# A nanobody against a Helicobacter Bro-N domain

How does a binder cover an oily patch while accommodating the charges around it? This site on a Bro-N domain-containing protein from Helicobacter is mostly helical, with aromatic and aliphatic side chains bordered by glutamates, lysine and arginine. Burying nonpolar surface is generally favorable, but stripping water from an unpaired charge is costly.

Target sequence: MQLQVFNHKDLGQVRVIGDNENPLFCLRDICEVLEIGNVSDVKNAINREFEGGVDLIYPIQDSLGRTQQATFITEPQLYFVLMRSDKPKAKPFRQWVVNEVLPSC

Starting nanobody: QVQLVESGGGLVQAGGSLRLSCVVSGSYSRILILGWYRQAPGKQRELVAAIILDRHIMYVDSVKGRFTISKDNAKKTVYLQMNSLKPEDTADYFCNLMGLSGDADDVWGQGTQVTVSS

Computed backbone of the complex, before any changes:
Amino acid sequence: MQLQVFNHKDLGQVRVIGDNENPLFCLRDICEVLEIGNVSDVKNAINREFEGGVDLIYPIQDSLGRTQQATFITEPQLYFVLMRSDKPKAKPFRQWVVNEVLPSC
Amino acid sequence: QVQLVESGGGLVQAGGSLRLSCVVSGSYSRILILGWYRQAPGKQRELVAAIILDRHIMYVDSVKGRFTISKDNAKKTVYLQMNSLKPEDTADYFCNLMGLSGDADDVWGQGTQVTVSS
């Protein structure tokens, strides 16, 4: 799978693997955009809702060049997180993903 | 512009059933999420059920097994079948659409009142 990195001047960075039809989004990046400090709470909410839960883990490089294992979520799981969020960036982030990120995959 | 019109609310005794309808009209390209929300007096609006990407159906725990969301693409209508109704289901019910473009994104209906008496 090819890792793609998308940058938005106001929202930040999101790492995506897969393709337009089956994209996977780095969960930590989503939480950073939304300013959510507790990634585990988001994971738990997804696990309660989705059969199979959050179990997509892929190696990526961190900012220091170290290989880290990162959790990725599916497009339905992303929209689940965003539709439940009261964070002001949730709507512009969804719009950015749908209108710019996904078409570029 | 996209408009949502809910109907089917009313007064029903506990244990009864209602079917809510939400007709989607106007010009839109793609719908990502169709959902039903509810708001009881003095409470925050909460999600009840949603269809995500025309594939994943979700429910809040308190309605699982009692409520069913569905849609009829030919009629551009989303339904909420509510069975085994309880007094705590009393609320205003709102249809919500999140779409691809700004005109069809985060659109709300005016709501339909459901009152469940004991």

Residues are numbered sequentially along each chain, not by an antibody scheme, and every substitution is in the binder. All structures and binding outcomes here are computed, with none measured at the bench.

At the start, the binder's CDR1 and CDR2 loops cover target Tyr79, Phe80 and Met83, while CDR3 reaches target Lys91, Arg94 and Val98. Each mutant is made from, and compared with, the best design so far.

## 1. What happens with L53T and D106S?

The mutant is predicted to bind worse and is set aside. In CDR2, Leu53 lies against target Glu75, Pro76 and Tyr79, whereas the smaller threonine reaches only Tyr79. In CDR3, serine gives up Asp106's salt bridge to target Lys91. Either loss could outweigh a new bridge from binder Arg55 to target Glu75.

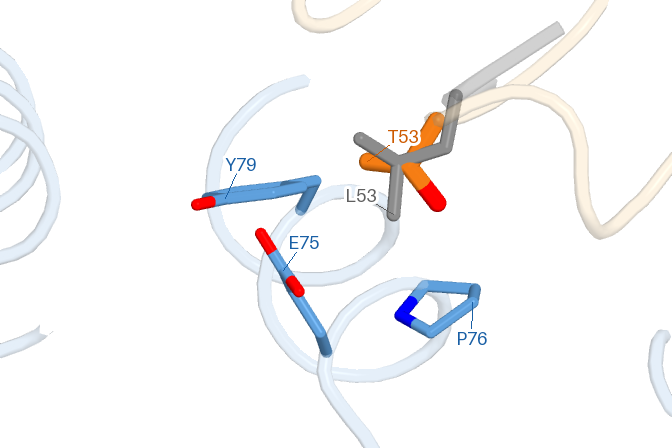
L53T beside target Glu75, Pro76 and Tyr79, with the old side chain gray, the new one orange and target residues blue. Only one of the repeated predictions is pictured each time, with dashes for its possible hydrogen bonds; the description keeps to bonds found in a majority of the models.

## 2. What does L100V do?

The modelled interaction gets stronger, making this the best design so far. Valine, like leucine, rests on target Val98. Elsewhere, binder Arg30 pairs with target Glu75 and binder Leu32 meets target Arg94, though binder Asp106 loses its bridge to target Lys91. The shorter CDR3 side chain may let the loops settle differently.

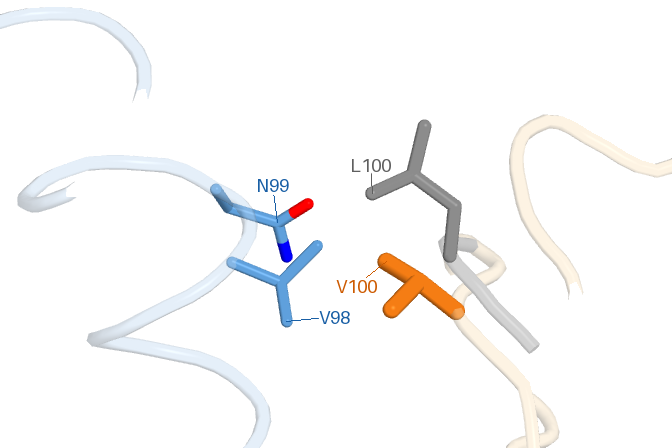
L100V near target Val98 and Asn99.

## 3. How do R55T and M98W fare?

Together they are predicted to boost binding, and both are kept. Binder Met98 contacts target Arg94, and tryptophan extends that contact to target Met83. A broad ring suits both methionine and arginine's long stem. In CDR2, threonine only grazes target Pro76, which Arg55 lies against. Tryptophan is the likelier contributor, but it is not tested alone.

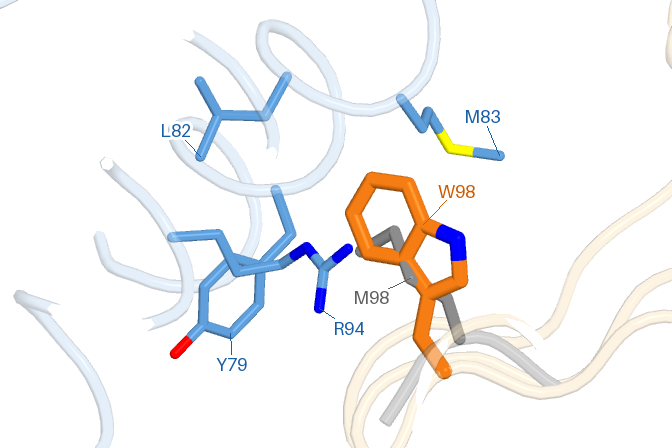
M98W among target Tyr79, Leu82, Met83 and Arg94.

## 4. What comes of L32V and I52L?

This pair is predicted to bind worse and is dropped. Shortening Leu32 in CDR1 keeps target Tyr79 but forfeits target Val98. In CDR2, Ile52 spans target Pro76, Tyr79, Phe80 and Met83, while leucine holds only the latter two. The side chains remain hydrophobic, so reach and branching probably matter.

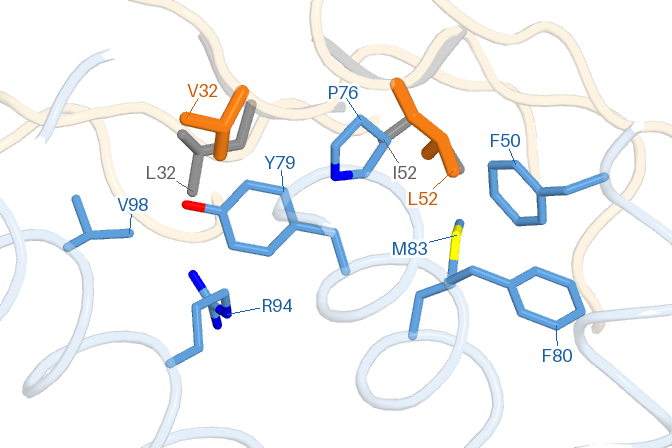
I52L and L32V with target Pro76, Tyr79, Phe80, Met83 and Val98.

## 5. What about L32Y with I57L?

The modelled interaction weakens, so neither stays. Tyrosine keeps Leu32's partners, target Tyr79 and Val98, and either residue at binder position 57 merely brushes target Glu49. CDR3 contacts shift, however: binder Trp98 trades target Met83 for Tyr79 and Val98, and binder Val100 loses target Val98. The bulkier ring may be displacing its neighbors.

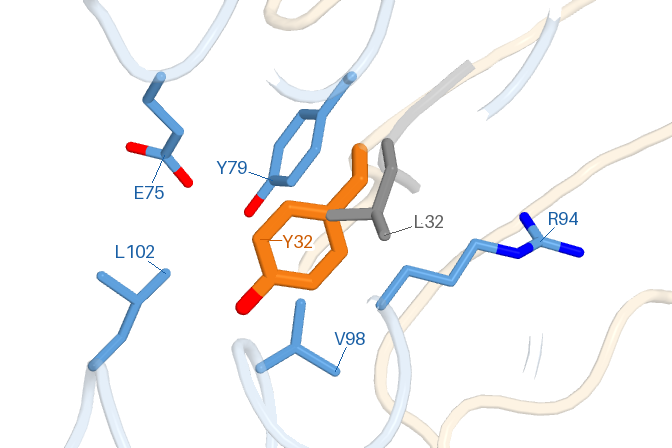
L32Y near target Tyr79, Arg94 and Val98.

## 6. Where do R30F and S101T lead?

Predicted binding falls, and the mutant is discarded. Phenylalanine in CDR1 cannot replace Arg30's salt bridge to target Glu75 and finds no lasting partner. In CDR3, Ser101's hydrogen bond to target Asn99 fades to a faint touch with threonine. The two polar losses cannot be weighed separately here.

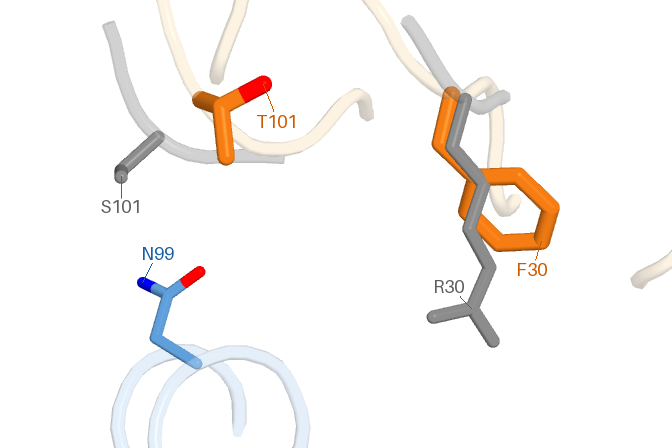
S101T and R30F, with target Asn99 drawn and the old binder superimposed on the new pose.

## 7. What is the effect of I33V and D105Q?

The mutant is predicted to bind better and becomes the best design so far. Binder position 33 moves from target Met83 to Tyr79. Glutamine surrenders Asp105's salt bridge to target Arg94 and hydrogen bond to target Gln95. Meanwhile binder Trp98 gains target Tyr79, and binder Ala104 settles on target Gln95 and Val98 as binder Val100 withdraws. The new packing plausibly repays the polar losses.

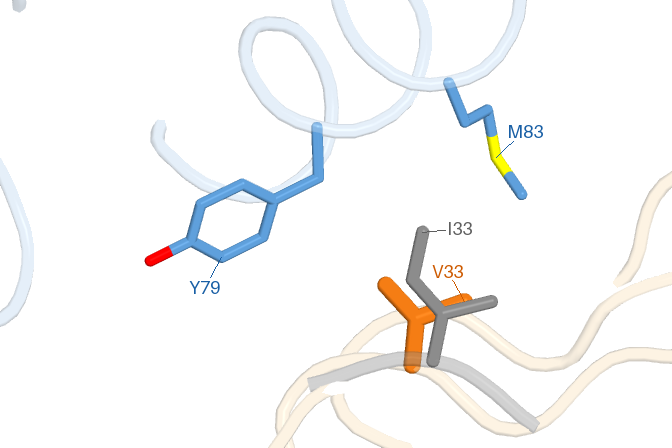
I33V beside target Tyr79 and Met83.

## 8. How does the design respond to V100L and A104D?

It is predicted to bind far worse, and both are rejected. Leucine restores packing on target Val98, but binder Leu32 loses that contact. Aspartate abandons Ala104's seat on target Gln95 and Val98 and its backbone hydrogen bond to target Asn99. A carboxylate probably suits this snug, partly nonpolar spot poorly, though leucine may also contribute.

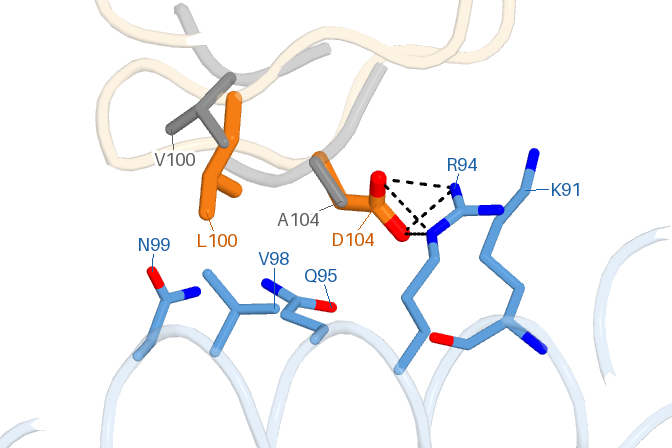
A104D and V100L near target Arg94, Gln95, Val98 and Asn99, with the old binder overlaid on the new pose.

## 9. What follows from R30Q and D103Q?

Predicted binding is essentially unchanged, so the best design so far stands. Glutamine in CDR3 lies against target Asn99 just as Asp103 does. Binder Gln30 loses the salt bridge to target Glu75, which suggests that the bridge is dispensable, unless the other substitution compensates.

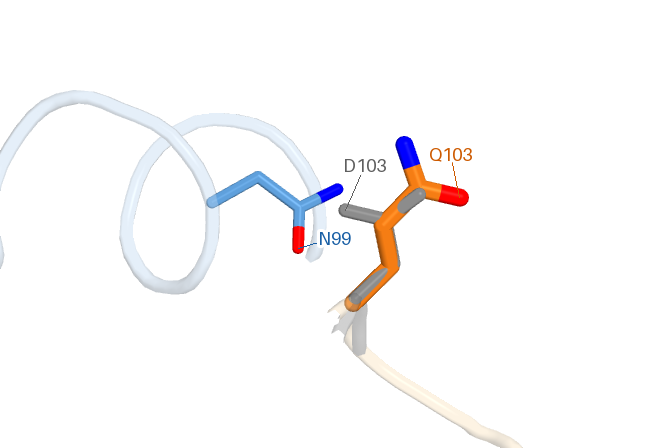
D103Q next to target Asn99.

## 10. What do L53F and W98P bring?

The modelled interaction becomes far weaker, and the pair is dropped. No reliable pose emerges, so new contacts cannot be read. Proline removes the ring that covers target Tyr79, Leu82, Met83 and Arg94, and it constrains the binder's backbone. Phenylalanine might also crowd Leu53's place by target Pro76.

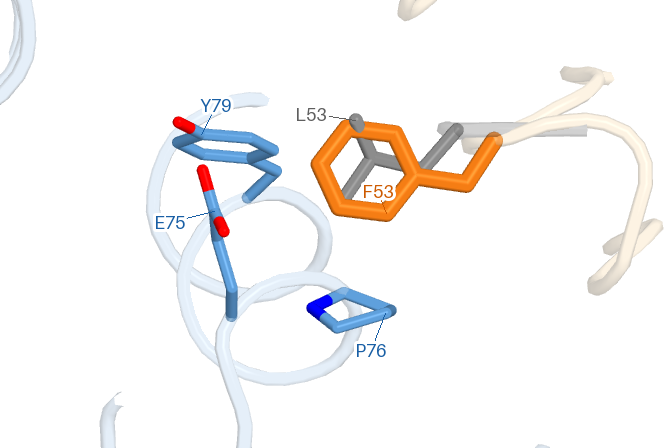
L53F with target Glu75, Pro76 and Tyr79.

## 11. What does D103E do on its own?

Predicted binding stays about level, and aspartate is retained. The longer glutamate keeps the charge but only skims target Asn99, against which Asp103 rests. That side-chain contact seems to contribute little.

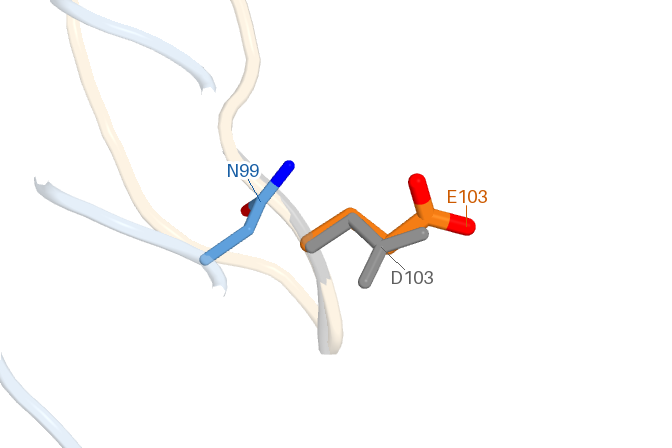
D103E beside target Asn99.

## 12. How do L53I and D106R turn out?

They are predicted to diminish binding sharply and are not kept. The pose is too uncertain to assign contacts. Binder Asp106 pairs with target Arg94 in the best design so far, so arginine could turn attraction into repulsion. Isoleucine's earlier branch might also fit Leu53's site poorly.

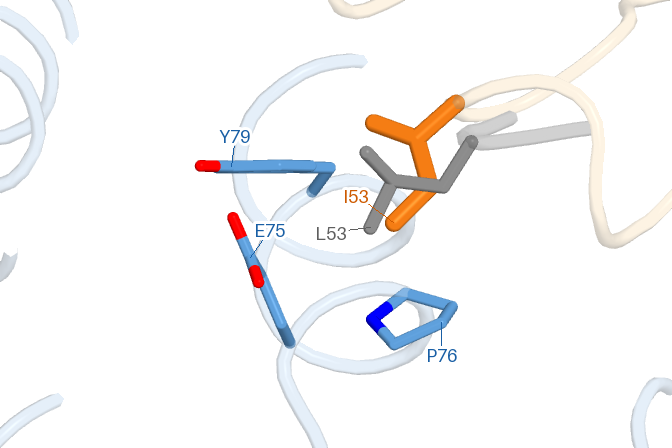
L53I near target Glu75, Pro76 and Tyr79.

## 13. What results from H56G and V100M?

This mutant is predicted to bind much worse and is set aside. In CDR2, His56 hydrogen-bonds to target Glu49 and lies against it and target Phe50, all of which glycine forfeits. Methionine, like Val100, hardly reaches target Val98. Binder Ala104 also loses its backbone bond to target Asn99. Removing the histidine ring is the more obvious suspect.

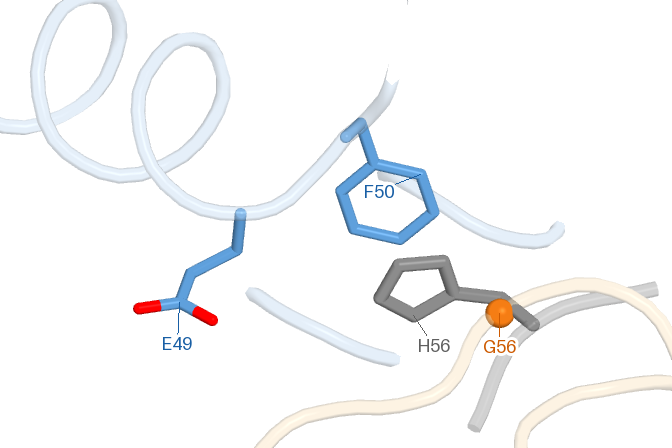
H56G beside target Glu49 and Phe50.

## 14. What happens with R30K and D106W?

A large drop in predicted binding rules them out. Lysine keeps Arg30's charge but not its bridge to target Glu75. Tryptophan lies on target Met83 and Arg94 at the price of Asp106's salt bridge. Since mutant 9 tolerates losing the Glu75 bridge, the change at binder position 106 is the likelier cause.

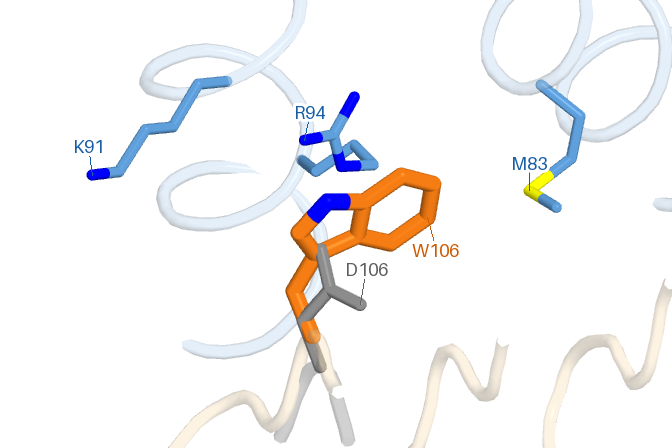
D106W among target Met83, Lys91 and Arg94.

## 15. How do H56Y and A104D fare?

The modelled interaction gets much weaker, and neither is carried forward. Tyrosine preserves His56's packing on target Glu49 and Phe50, with a hydrogen bond to Glu49's backbone. Binder Asp104 makes no stable contact, losing alanine's hold on target Gln95, Val98 and Asn99. The echo of mutant 8 points toward aspartate without clearing tyrosine.

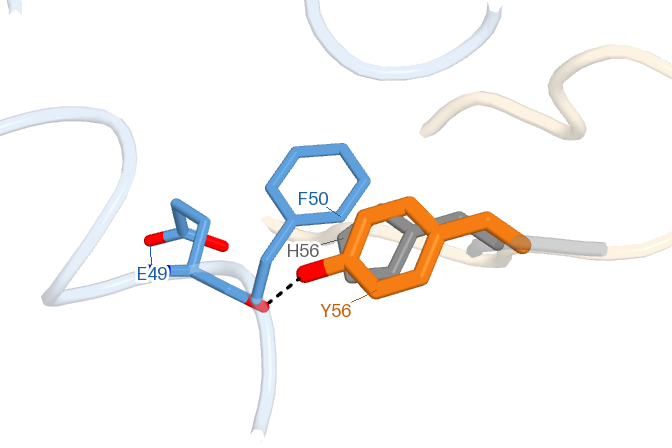
H56Y against target Glu49 and Phe50.

## 16. What about L32G with I52V?

Predicted binding falls steeply, so the mutant is discarded. Glycine loses Leu32's contact with target Val98 and scarcely meets target Tyr79. Valine keeps target Pro76 and Tyr79 but, a carbon shorter than Ile52, misses target Phe80 and Met83. Both changes probably leave the hydrophobic center underfilled.

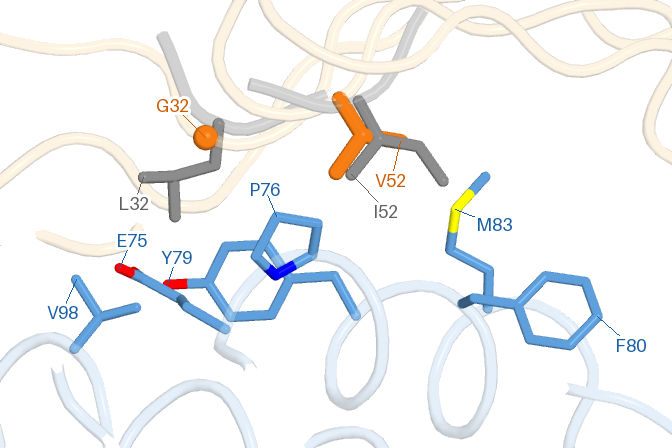
I52V and L32G with target Pro76, Tyr79, Phe80, Met83 and Val98.

## 17. Where do R30K and I52M lead?

The pair is predicted to diminish binding and is dropped. Binder Lys30 again finds no steady partner. Methionine contacts target Tyr79 and Phe80 but loses Pro76 and Met83. Like leucine and valine, it covers only part of Ile52's footprint, suggesting a preference for isoleucine's shape.

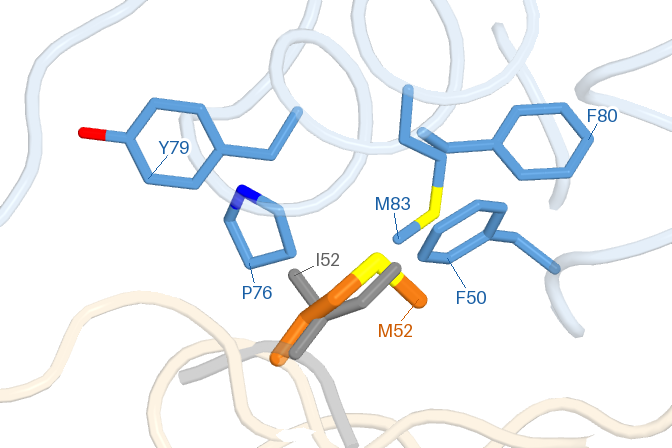
I52M near target Pro76, Tyr79, Phe80 and Met83.

## 18. What is the effect of T55V and D103S?

The modelled interaction holds roughly steady, and neither is adopted. Valine replaces Thr55's hydroxyl with a methyl and sits more firmly on target Pro76, while serine loosens Asp103's contact with target Asn99. Both positions appear tolerant, although small effects could cancel.

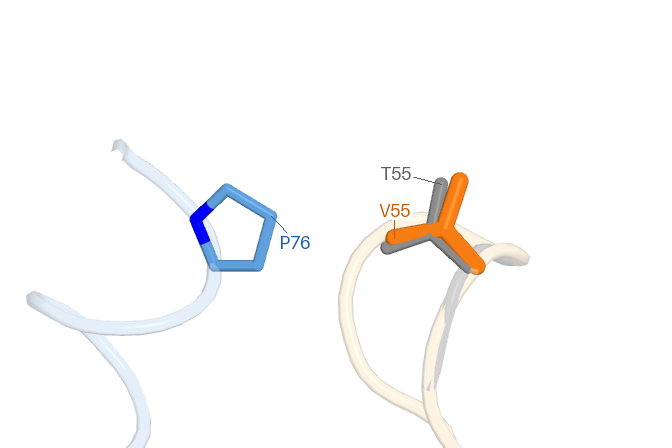
T55V next to target Pro76.

## 19. What comes of V33A and A104S?

The mutant is predicted to bind worse and is not kept. Binder Ala33 contacts target Met83 in place of Tyr79. Binder Ser104 keeps target Gln95 but loses Val98 and the backbone bond to Asn99. Even a small polar group may be unwelcome there, though shrinking Val33 could share the blame.

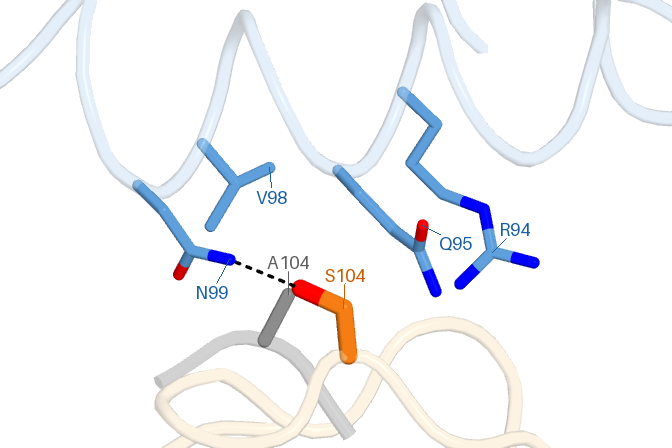
A104S with target Arg94, Gln95, Val98 and Asn99.

## What does this target want from a binder?

The best design overall is mutant 7, carrying I33V, R55T, M98W, L100V and D105Q. It is predicted to bind far better than the starting nanobody, with a confidently modelled interface.

Final sequence: QVQLVESGGGLVQAGGSLRLSCVVSGSYSRILVLGWYRQAPGKQRELVAAIILDTHIMYVDSVKGRFTISKDNAKKTVYLQMNSLKPEDTADYFCNLWGVSGDAQDVWGQGTQVTVSS

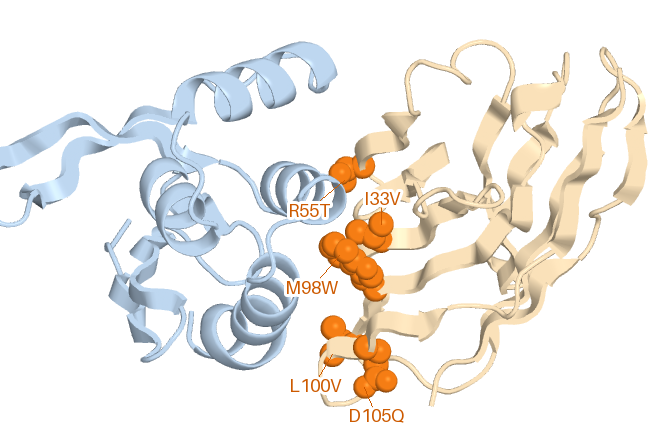
The final complex, with the target pale blue, the binder pale orange and side chains that differ from the start as orange spheres.

The predictions favor close-fitting hydrophobic cover around target Tyr79, Phe80 and Met83. In the binder, that means leucine at 32 and 53, isoleucine at 52, valine at 33 and tryptophan at 98, supported by Ala50 and framework Leu47 and by Met58. Beside target Val98, they favor compact side chains: alanine at binder position 104 and valine at 100.

At the rim, they favor keeping binder His56 against target Glu49 and Phe50, and binder Asp106 opposite target Arg94. Binder positions 55 and 103 look forgiving, and the salt bridges of binder Arg30 and Asp105 appear expendable.

The modelled results argue against shrinking or reshaping the central hydrophobic side chains, placing a polar residue at 104, or removing the acid at 106. Most substitutions come in pairs, so these preferences for individual positions remain inferences.